The target was a bacterial UspA domain-containing protein, with this sequence: MRILVGVDGSDPAQRAARHAFALASRLADSVTLVHVLPPPPVLSEPAVVPNMAELERHVYESGKAILDKLAGEGRAKGVQVETQILSGPAAEVLAEAARADDVEMVTVGSRGRTLVGSILLGGTSHRLVHICKKPVLIVH

The starting binder was a nanobody (VHH), with this sequence: EVKLVESGGGLVQPGGSLRLSCAASGSSSVFFSMGWYRQTPGKQRDLVADITIFGSTKYGDSVKGRFTISRDNTKNTVYLQMNSLKPEDTAVYYCYGENLGETPYWGQGTQVTVSS

This is the structural model for those sequences.
Amino acid sequence: MRILVGVDGSDPAQRAARHAFALASRLADSVTLVHVLPPPPVLSEPAVVPNMAELERHVYESGKAILDKLAGEGRAKGVQVETQILSGPAAEVLAEAARADDVEMVTVGSRGRTLVGSILLGGTSHRLVHICKKPVLIVH
Amino acid sequence: EVKLVESGGGLVQPGGSLRLSCAASGSSSVFFSMGWYRQTPGKQRDLVADITIFGSTKYGDSVKGRFTISRDNTKNTVYLQMNSLKPEDTAVYYCYGENLGETPYWGQGTQVTVSS
Repeated sequence: MRILVGVDGSDPAQRAARHAFALASRLADSVTLVHVLPPPPVLSEPAVVPNMAELERHVYESGKAILDKLAGEGRAKGVQVETQILSGPAAEVLAEAARADDVEMVTVGSRGRTLVGSILLGGTSHRLVHICKKPVLIVH
Repeated sequence: EVKLVESGGGLVQPGGSLRLSCAASGSSSVFFSMGWYRQTPGKQRDLVADITIFGSTKYGDSVKGRFTISRDNTKNTVYLQMNSLKPEDTAVYYCYGENLGETPYWGQGTQVTVSS
């Protein structure tokens, strides 16, 4: 069995990944870290964005770097870690990935709380709770 | 294991059209780039078309204006619309997928034959 973790380089996502590593170690599970790249802009025009090829490589490499850093942390703790780059709307992509029979849960970070002490879910975590058919763990 | 599965090849008359597709099966990351190469006997594979995960395209000179590449990232699938086909387009067409800094994956190829 494996635990999916949605990661975007934010502090809540890093805490979610680290929590998933601790759970996987106790359960003898593996972890799959998933970074979801946004879909391409509808009106992507080369003349508007100079050096488009360099920008695309940079965005992809930045996502890969996020995954590689966290994967290294998990592996250093003895966890079997795989990484995956996917593309599309993040919640829908994660929910679809979670359909695999060997996925037992999805872990994501939440947004922080407001100054008035309430906790607000981020857009991805909020939507994921409504559409995912597997257990969802939200880590603050 | 990741596999690339091509479809859509065949026999067509000059001036005709074909649509190739290629899907990545198995659990894999979405490829940074996907594309098509073609090969005639005794020659090296030549780039036909390439498209990045973000939609940027590149075409071989001999197919510009006649072929259109597209992809569906949610299905990890690439398509090649081939219009105004010529006998010179006869070749085995290989699907390909590549992540930056890694060895590319290749399909087994599909035959396209353009003749009267």

The site combined a target helix, carrying Glu56, Arg57, Val59 and Tyr60, with strand residues Leu37 and Gln84 to Ser87. The nanobody's CDR1 and CDR2 each touched both parts, CDR3 met the helix, and framework Asn73 hydrogen-bonded to target Ser87. Numbering runs sequentially along each chain, not by an antibody scheme. All structures and effects on binding described here were computed, not measured.

The first step combined S29N, I53F and E102Y. In CDR1, Ser29 had rested against target Ile85 and hydrogen-bonded to its backbone; in CDR2, Ile53 had touched target Ser87; in CDR3, Glu102 had no steady partner. Set against the running best, here the starting design, the variant was predicted to bind far worse. It could not be placed confidently on the target, so no contacts pointed to a culprit.

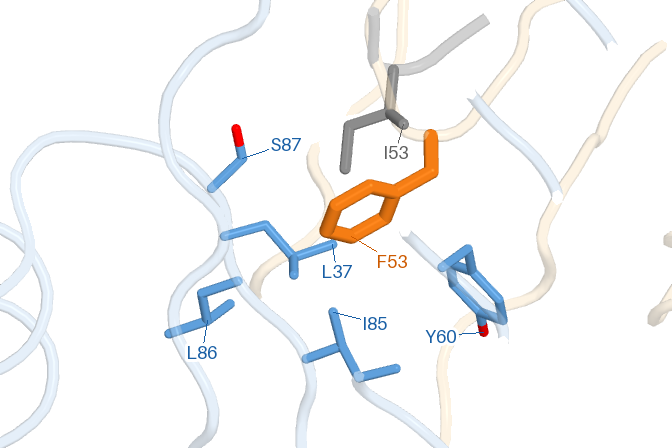
I53F near target Leu37, Leu86 and Ser87, with the old side chain in gray, the new one in orange and target residues in blue. In every panel, a dashed line is a polar contact in that particular model; a bond that most other predictions lack is treated as absent in the text.

Step two brought S56W, L100T and E102G. Ser56 in CDR2 had hydrogen-bonded to target Glu56, Leu100 in CDR3 had lain against target Arg57 and Tyr60, and Glu102 had been free. Predicted binding suffered badly, and no reliable pose emerged. Tryptophan may have been too bulky for the serine's place, though its effect was not isolated.

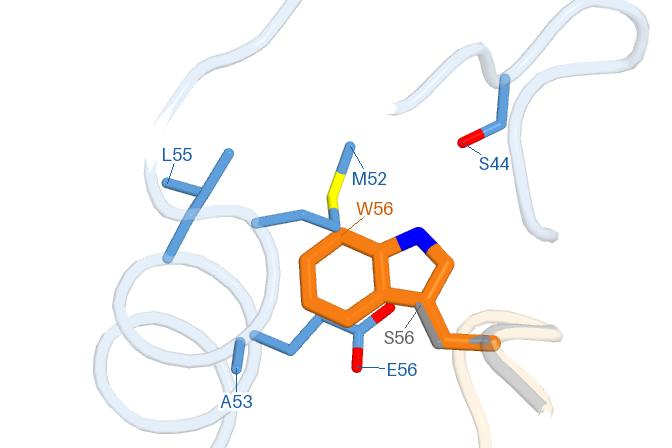
S56W laid onto the earlier design's pose, near target Met52, Ala53 and Glu56.

Step three made S29I alone, replacing the serine bonded to the backbone of target Ile85. Incorporating it sharply reduced the expected affinity and left the binding mode uncertain. Isoleucine has no hydroxyl to offer a strand's backbone, so the lost hydrogen bond, the added bulk or both probably explained the drop.

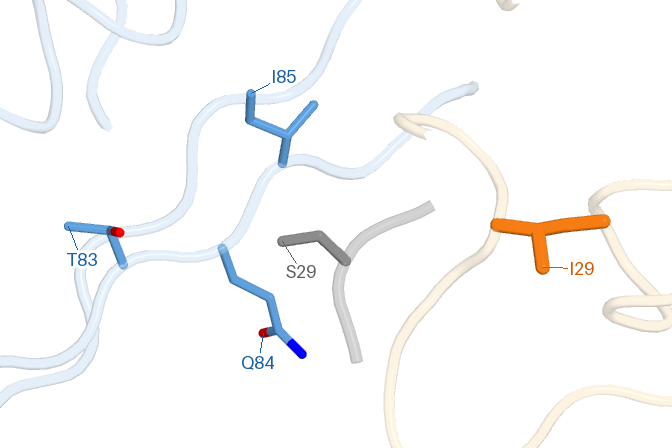
S29I laid onto the earlier design's pose, beside target Thr83, Gln84 and Ile85.

Step four joined S28P, F32I and L100Y. In CDR1, Ser28 had only grazed target Gln84 and Leu86, while Phe32 had covered target Glu56, Arg57 and Tyr60, sharing the latter pair with Leu100. With these changes, modelled binding came out weaker than for the running best. Pro28 and Tyr100 kept their predecessors' partners, but Ile32 reached only target Tyr60. Losing the broad ring across the helix was a plausible cause, though not separable from the other changes.

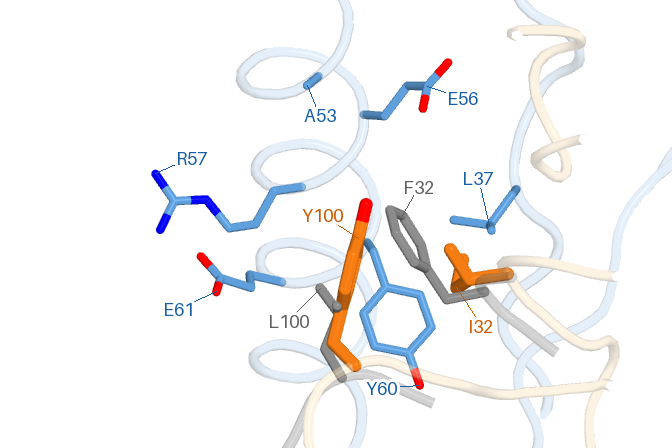
L100Y and F32I with target Glu56, Arg57, Tyr60 and Glu61.

Step five tried S28L, F54A and L100I. Phe54 in CDR2 had nestled against target Leu37, Glu56 and Val59, with Ser28 skimming the strand and Leu100 on the helix. The computed verdict was unfavorable. Leu28 gained packing and a backbone hydrogen bond with target Gln84, Ile100 extended to target Glu61, and binder Val30 added contacts with target Tyr60 and Ile85. Ala54, however, touched only target Glu56, and its lost hydrophobic contacts may have outweighed those gains.

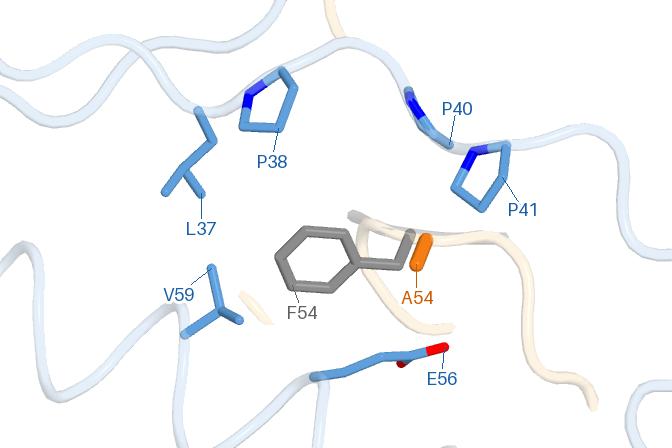
F54A among target Leu37, Pro40, Glu56 and Val59.

Step six made F54I alone, exchanging the ring that met target Leu37, Glu56 and Val59. Compared with the running best, the variant's predicted binding was far inferior, with no dependable pose. Hydrophobicity alone was apparently not enough; isoleucine branches right beside the backbone, and that shape may have fitted poorly.

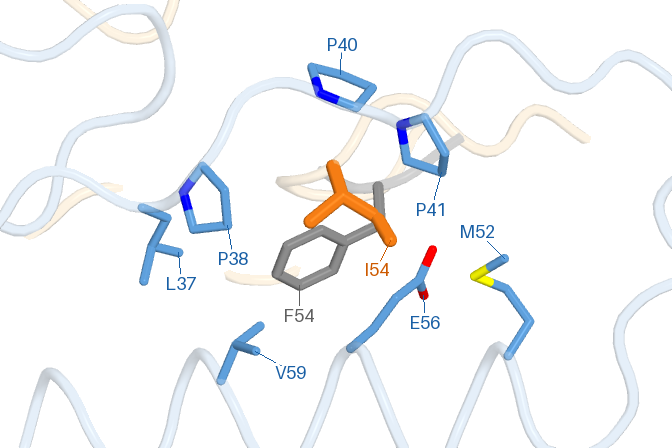
F54I with target Leu37, Pro40, Met52, Glu56 and Val59.

Step seven combined F32M, F54R and S56N. All three original residues had met target Glu56, the phenylalanines by packing and the serine by a hydrogen bond. Modelled binding suffered greatly, and the nanobody found no convincing placement. Arginine might seem a natural partner for glutamate, but it would also have brought charge toward target Leu37 and Val59. Any of the changes could have contributed.

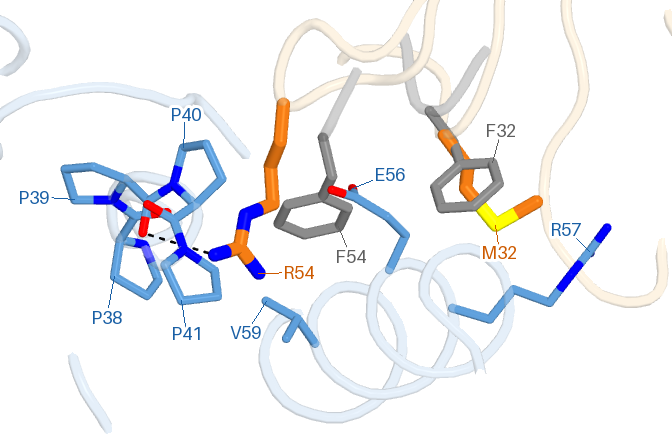
F54R and F32M near target Pro40, Glu56, Arg57 and Val59.

In step eight, F54S put a small polar residue where the ring had touched target Leu37, Glu56 and Val59. The change was predicted to reduce affinity severely. There was no trustworthy pose to inspect, but serine presumably could not cover that nonpolar patch.

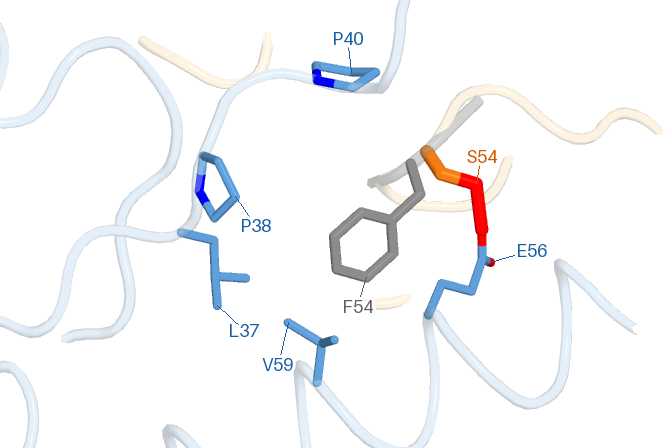
F54S beside target Leu37, Glu56 and Val59.

Step nine was L100F, enlarging the residue that leaned on target Arg57 and Tyr60. Predicted binding came out weaker than for the running best, and the pose was uncertain. A ring can stack on arginine or tyrosine in principle, but here it may have been too large or rigid.

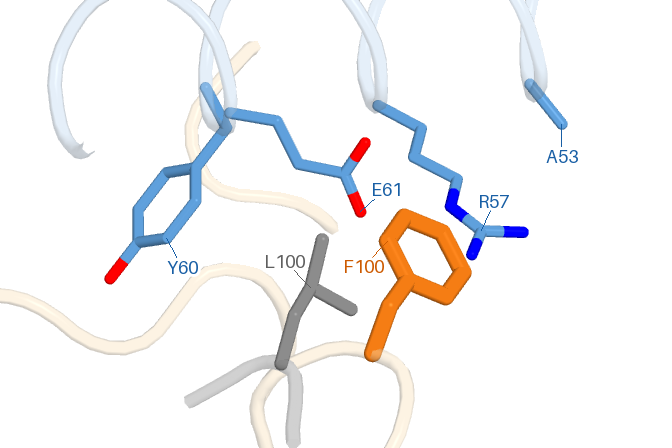
L100F near target Arg57, Tyr60 and Glu61.

Step ten grouped S29A, F54I and L100V, altering the serine bonded to target Ile85, the ring on target Leu37 and Val59, and the leucine on target Arg57 and Tyr60. The computed verdict was strongly unfavorable, with no settled pose. F54I had done similar harm by itself, so little could be inferred about its companions.

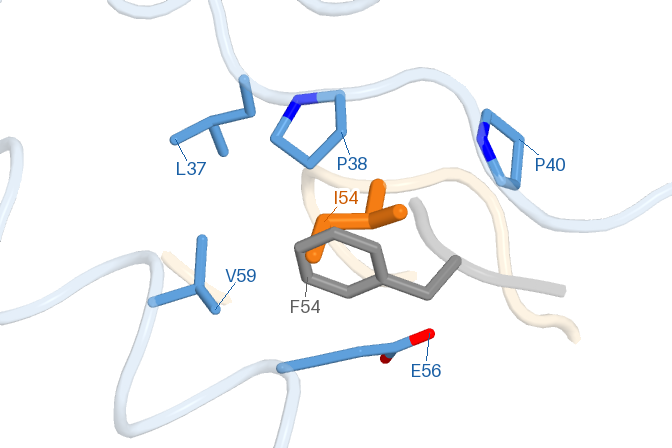
F54I with target Leu37, Pro38, Glu56 and Val59.

Step eleven made T52L in CDR2, where the threonine had hydrogen-bonded to target Glu56. Set against the running best, still the starting design, the variant was superior in predicted binding, and T52L was carried forward. Leu52 lay against target Ala53 and Glu56. Nearby, the backbone of binder Ile53 bonded to target Glu56, Phe54 reached target Pro40, and Val30 met target Ile85, while target Ser87 lost its contact with Ile53 and its hydrogen bond with Asn73. Leucine probably suited the nonpolar surface of the helix, with the loop's backbone helping to satisfy the carboxylate.

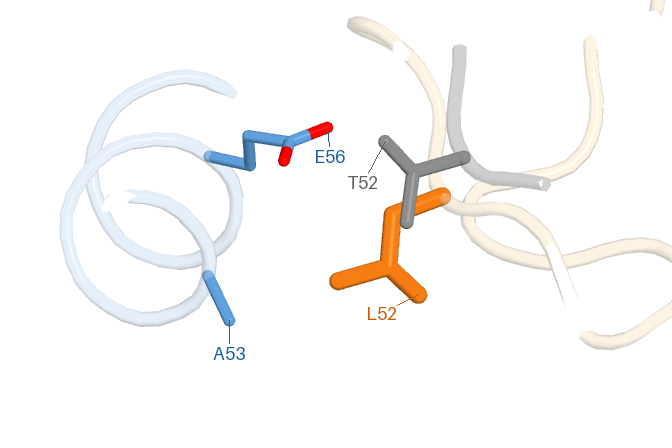
T52L beside target Ala53 and Glu56.

Step twelve introduced F32R, replacing the ring spread over target Glu56, Arg57 and Tyr60. Modelled binding suffered relative to the new running best. Arg32 kept contact with target Tyr60 but sat close to the like charge of target Arg57. Repulsion and reduced packing likely outweighed new contacts from binder Ser56 to target Ala53 and from Leu100 to target Lys64.

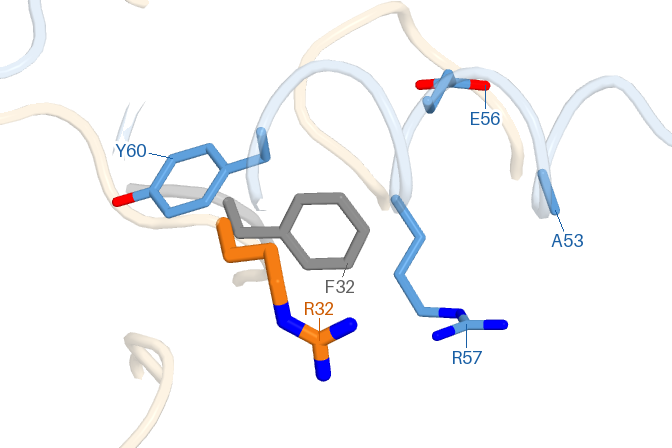
F32R with target Glu56, Arg57 and Tyr60.

Step thirteen combined the reversion L52T with F54S and L100F. Leu52 had touched target Ala53 and Glu56; Phe54, target Leu37, Pro40, Glu56 and Val59; and Leu100, target Arg57, Tyr60 and Glu61. Incorporating these changes cut the expected affinity steeply, and no credible pose remained. That fitted earlier steps, in which each incoming residue had fared worse than the one it now replaced.

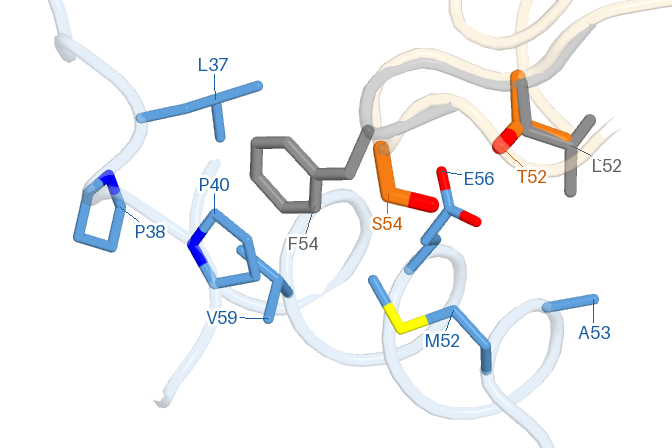
F54S and L52T laid onto the earlier design's pose, near target Leu37, Ala53, Glu56 and Val59.

Step fourteen was S56I, at a serine that had hydrogen-bonded to target Glu56 through both backbone and side chain. Predicted binding came out far weaker than for the running best, and the complex could not be modelled with confidence. Isoleucine removed the hydroxyl and may also have crowded the glutamate away from the loop.

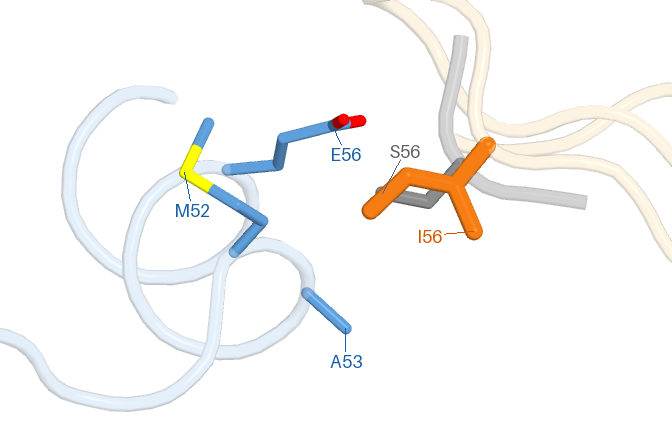
S56I beside target Met52, Ala53 and Glu56.

Step fifteen made L100N, where leucine had spanned target Arg57, Tyr60 and Glu61. The computed verdict was neutral, and the running best kept its leucine. Asn100 touched only target Tyr60, suggesting that the wider contacts contributed little and that this position accepted a modest polar residue more readily than a ring.

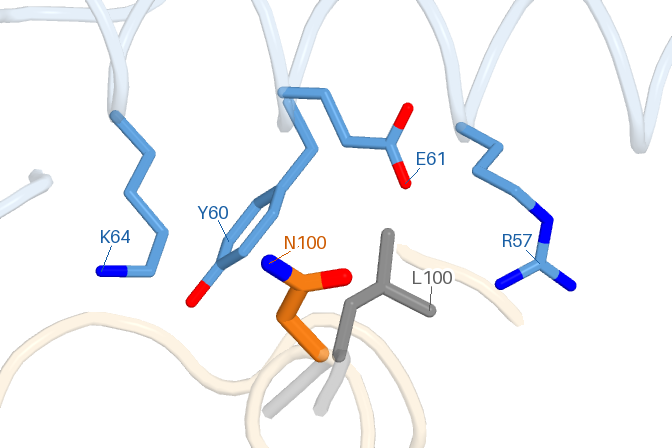
L100N near target Arg57, Tyr60, Glu61 and Lys64.

Step sixteen tried F54Q, replacing the ring among target Leu37, Pro40, Glu56 and Val59. Against the running best, the variant's predicted binding was far inferior, and its placement was unresolved. Like serine, the polar amide was probably a poor match for this largely nonpolar surface.

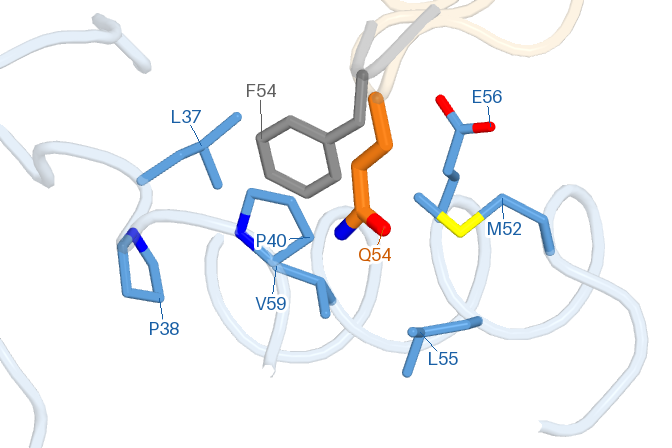
F54Q laid onto the earlier design's pose, among target Leu37, Pro40, Glu56 and Val59.

Step seventeen joined S28T, I53V and F54L. Ser28 had brushed target Gln84 and Leu86, Ile53 had rested on target Leu37, and Phe54 had covered target Leu37, Pro40, Glu56 and Val59. Predicted binding improved, and all three changes were carried forward. Thr28 gained packing and a backbone hydrogen bond with target Gln84, Val53 stayed on target Leu37, and both Val53 and Leu54 kept backbone bonds to target Glu56. Leu54 packed against that glutamate alone, so the ring was dispensable in this setting. Leucine, nonpolar and branched farther out than isoleucine, may have preserved the loop's shape, but no single change could be credited.

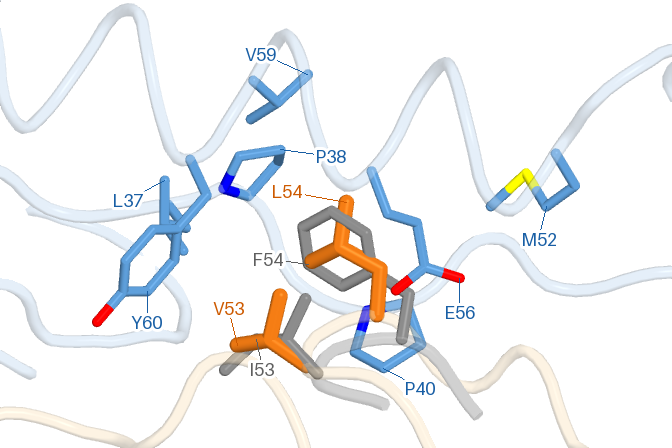
F54L and I53V with target Leu37, Glu56, Val59 and Tyr60.

Step eighteen made N99F in CDR3, where asparagine had hydrogen-bonded to target Tyr60. Incorporating it raised the expected affinity, and the change was kept. Phe99 made only glancing contact with that tyrosine; elsewhere, binder Ser27 gained a hydrogen bond to target Gln84 as Thr28 lost its packing there. These contacts did not readily explain the gain.

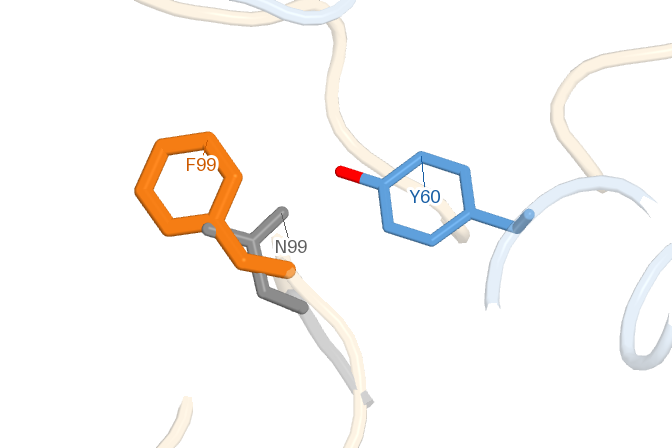
N99F beside target Tyr60.

The best design overall thus carried S28T, T52L, I53V, F54L and N99F. It was predicted to bind far better than the start, with a confidently modelled interface, and had this sequence: EVKLVESGGGLVQPGGSLRLSCAASGSTSVFFSMGWYRQTPGKQRDLVADILVLGSTKYGDSVKGRFTISRDNTKNTVYLQMNSLKPEDTAVYYCYGEFLGETPYWGQGTQVTVSS

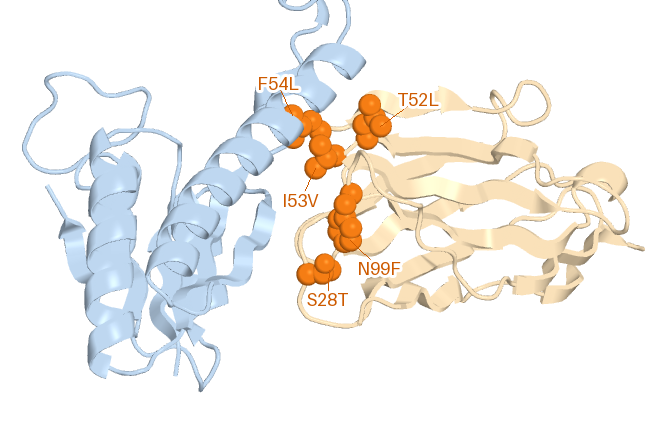
The whole final complex, with the target in pale blue, the binder in pale orange and side chains that differ from the start as orange spheres.

Taken together, the predictions favored a binder that held both the target's strand and its helix. On the strand, that meant a small hydrogen-bonding serine at binder position 29 facing the backbone of target Ile85, with Val30 pairing backbone to backbone and covering target Ile85 and Leu86. Binder Ser27 and Asn73 added bonds to target Gln84 and Ser87. On the helix, the predictions favored phenylalanine at position 32 and a CDR2 wrapped around target Glu56: leucine at 52, backbone hydrogen bonds from 53 through 56, and serine at 56. Position 54 did best with phenylalanine or, alongside Thr28 and Val53, leucine. In CDR3, phenylalanine was preferred at 99 for unclear reasons, and either leucine or asparagine served at 100.

The predictions argued against isoleucine at binder positions 29, 54 and 56, polar side chains at 54, a positive charge at 32 beside target Arg57, and an aromatic ring at 100.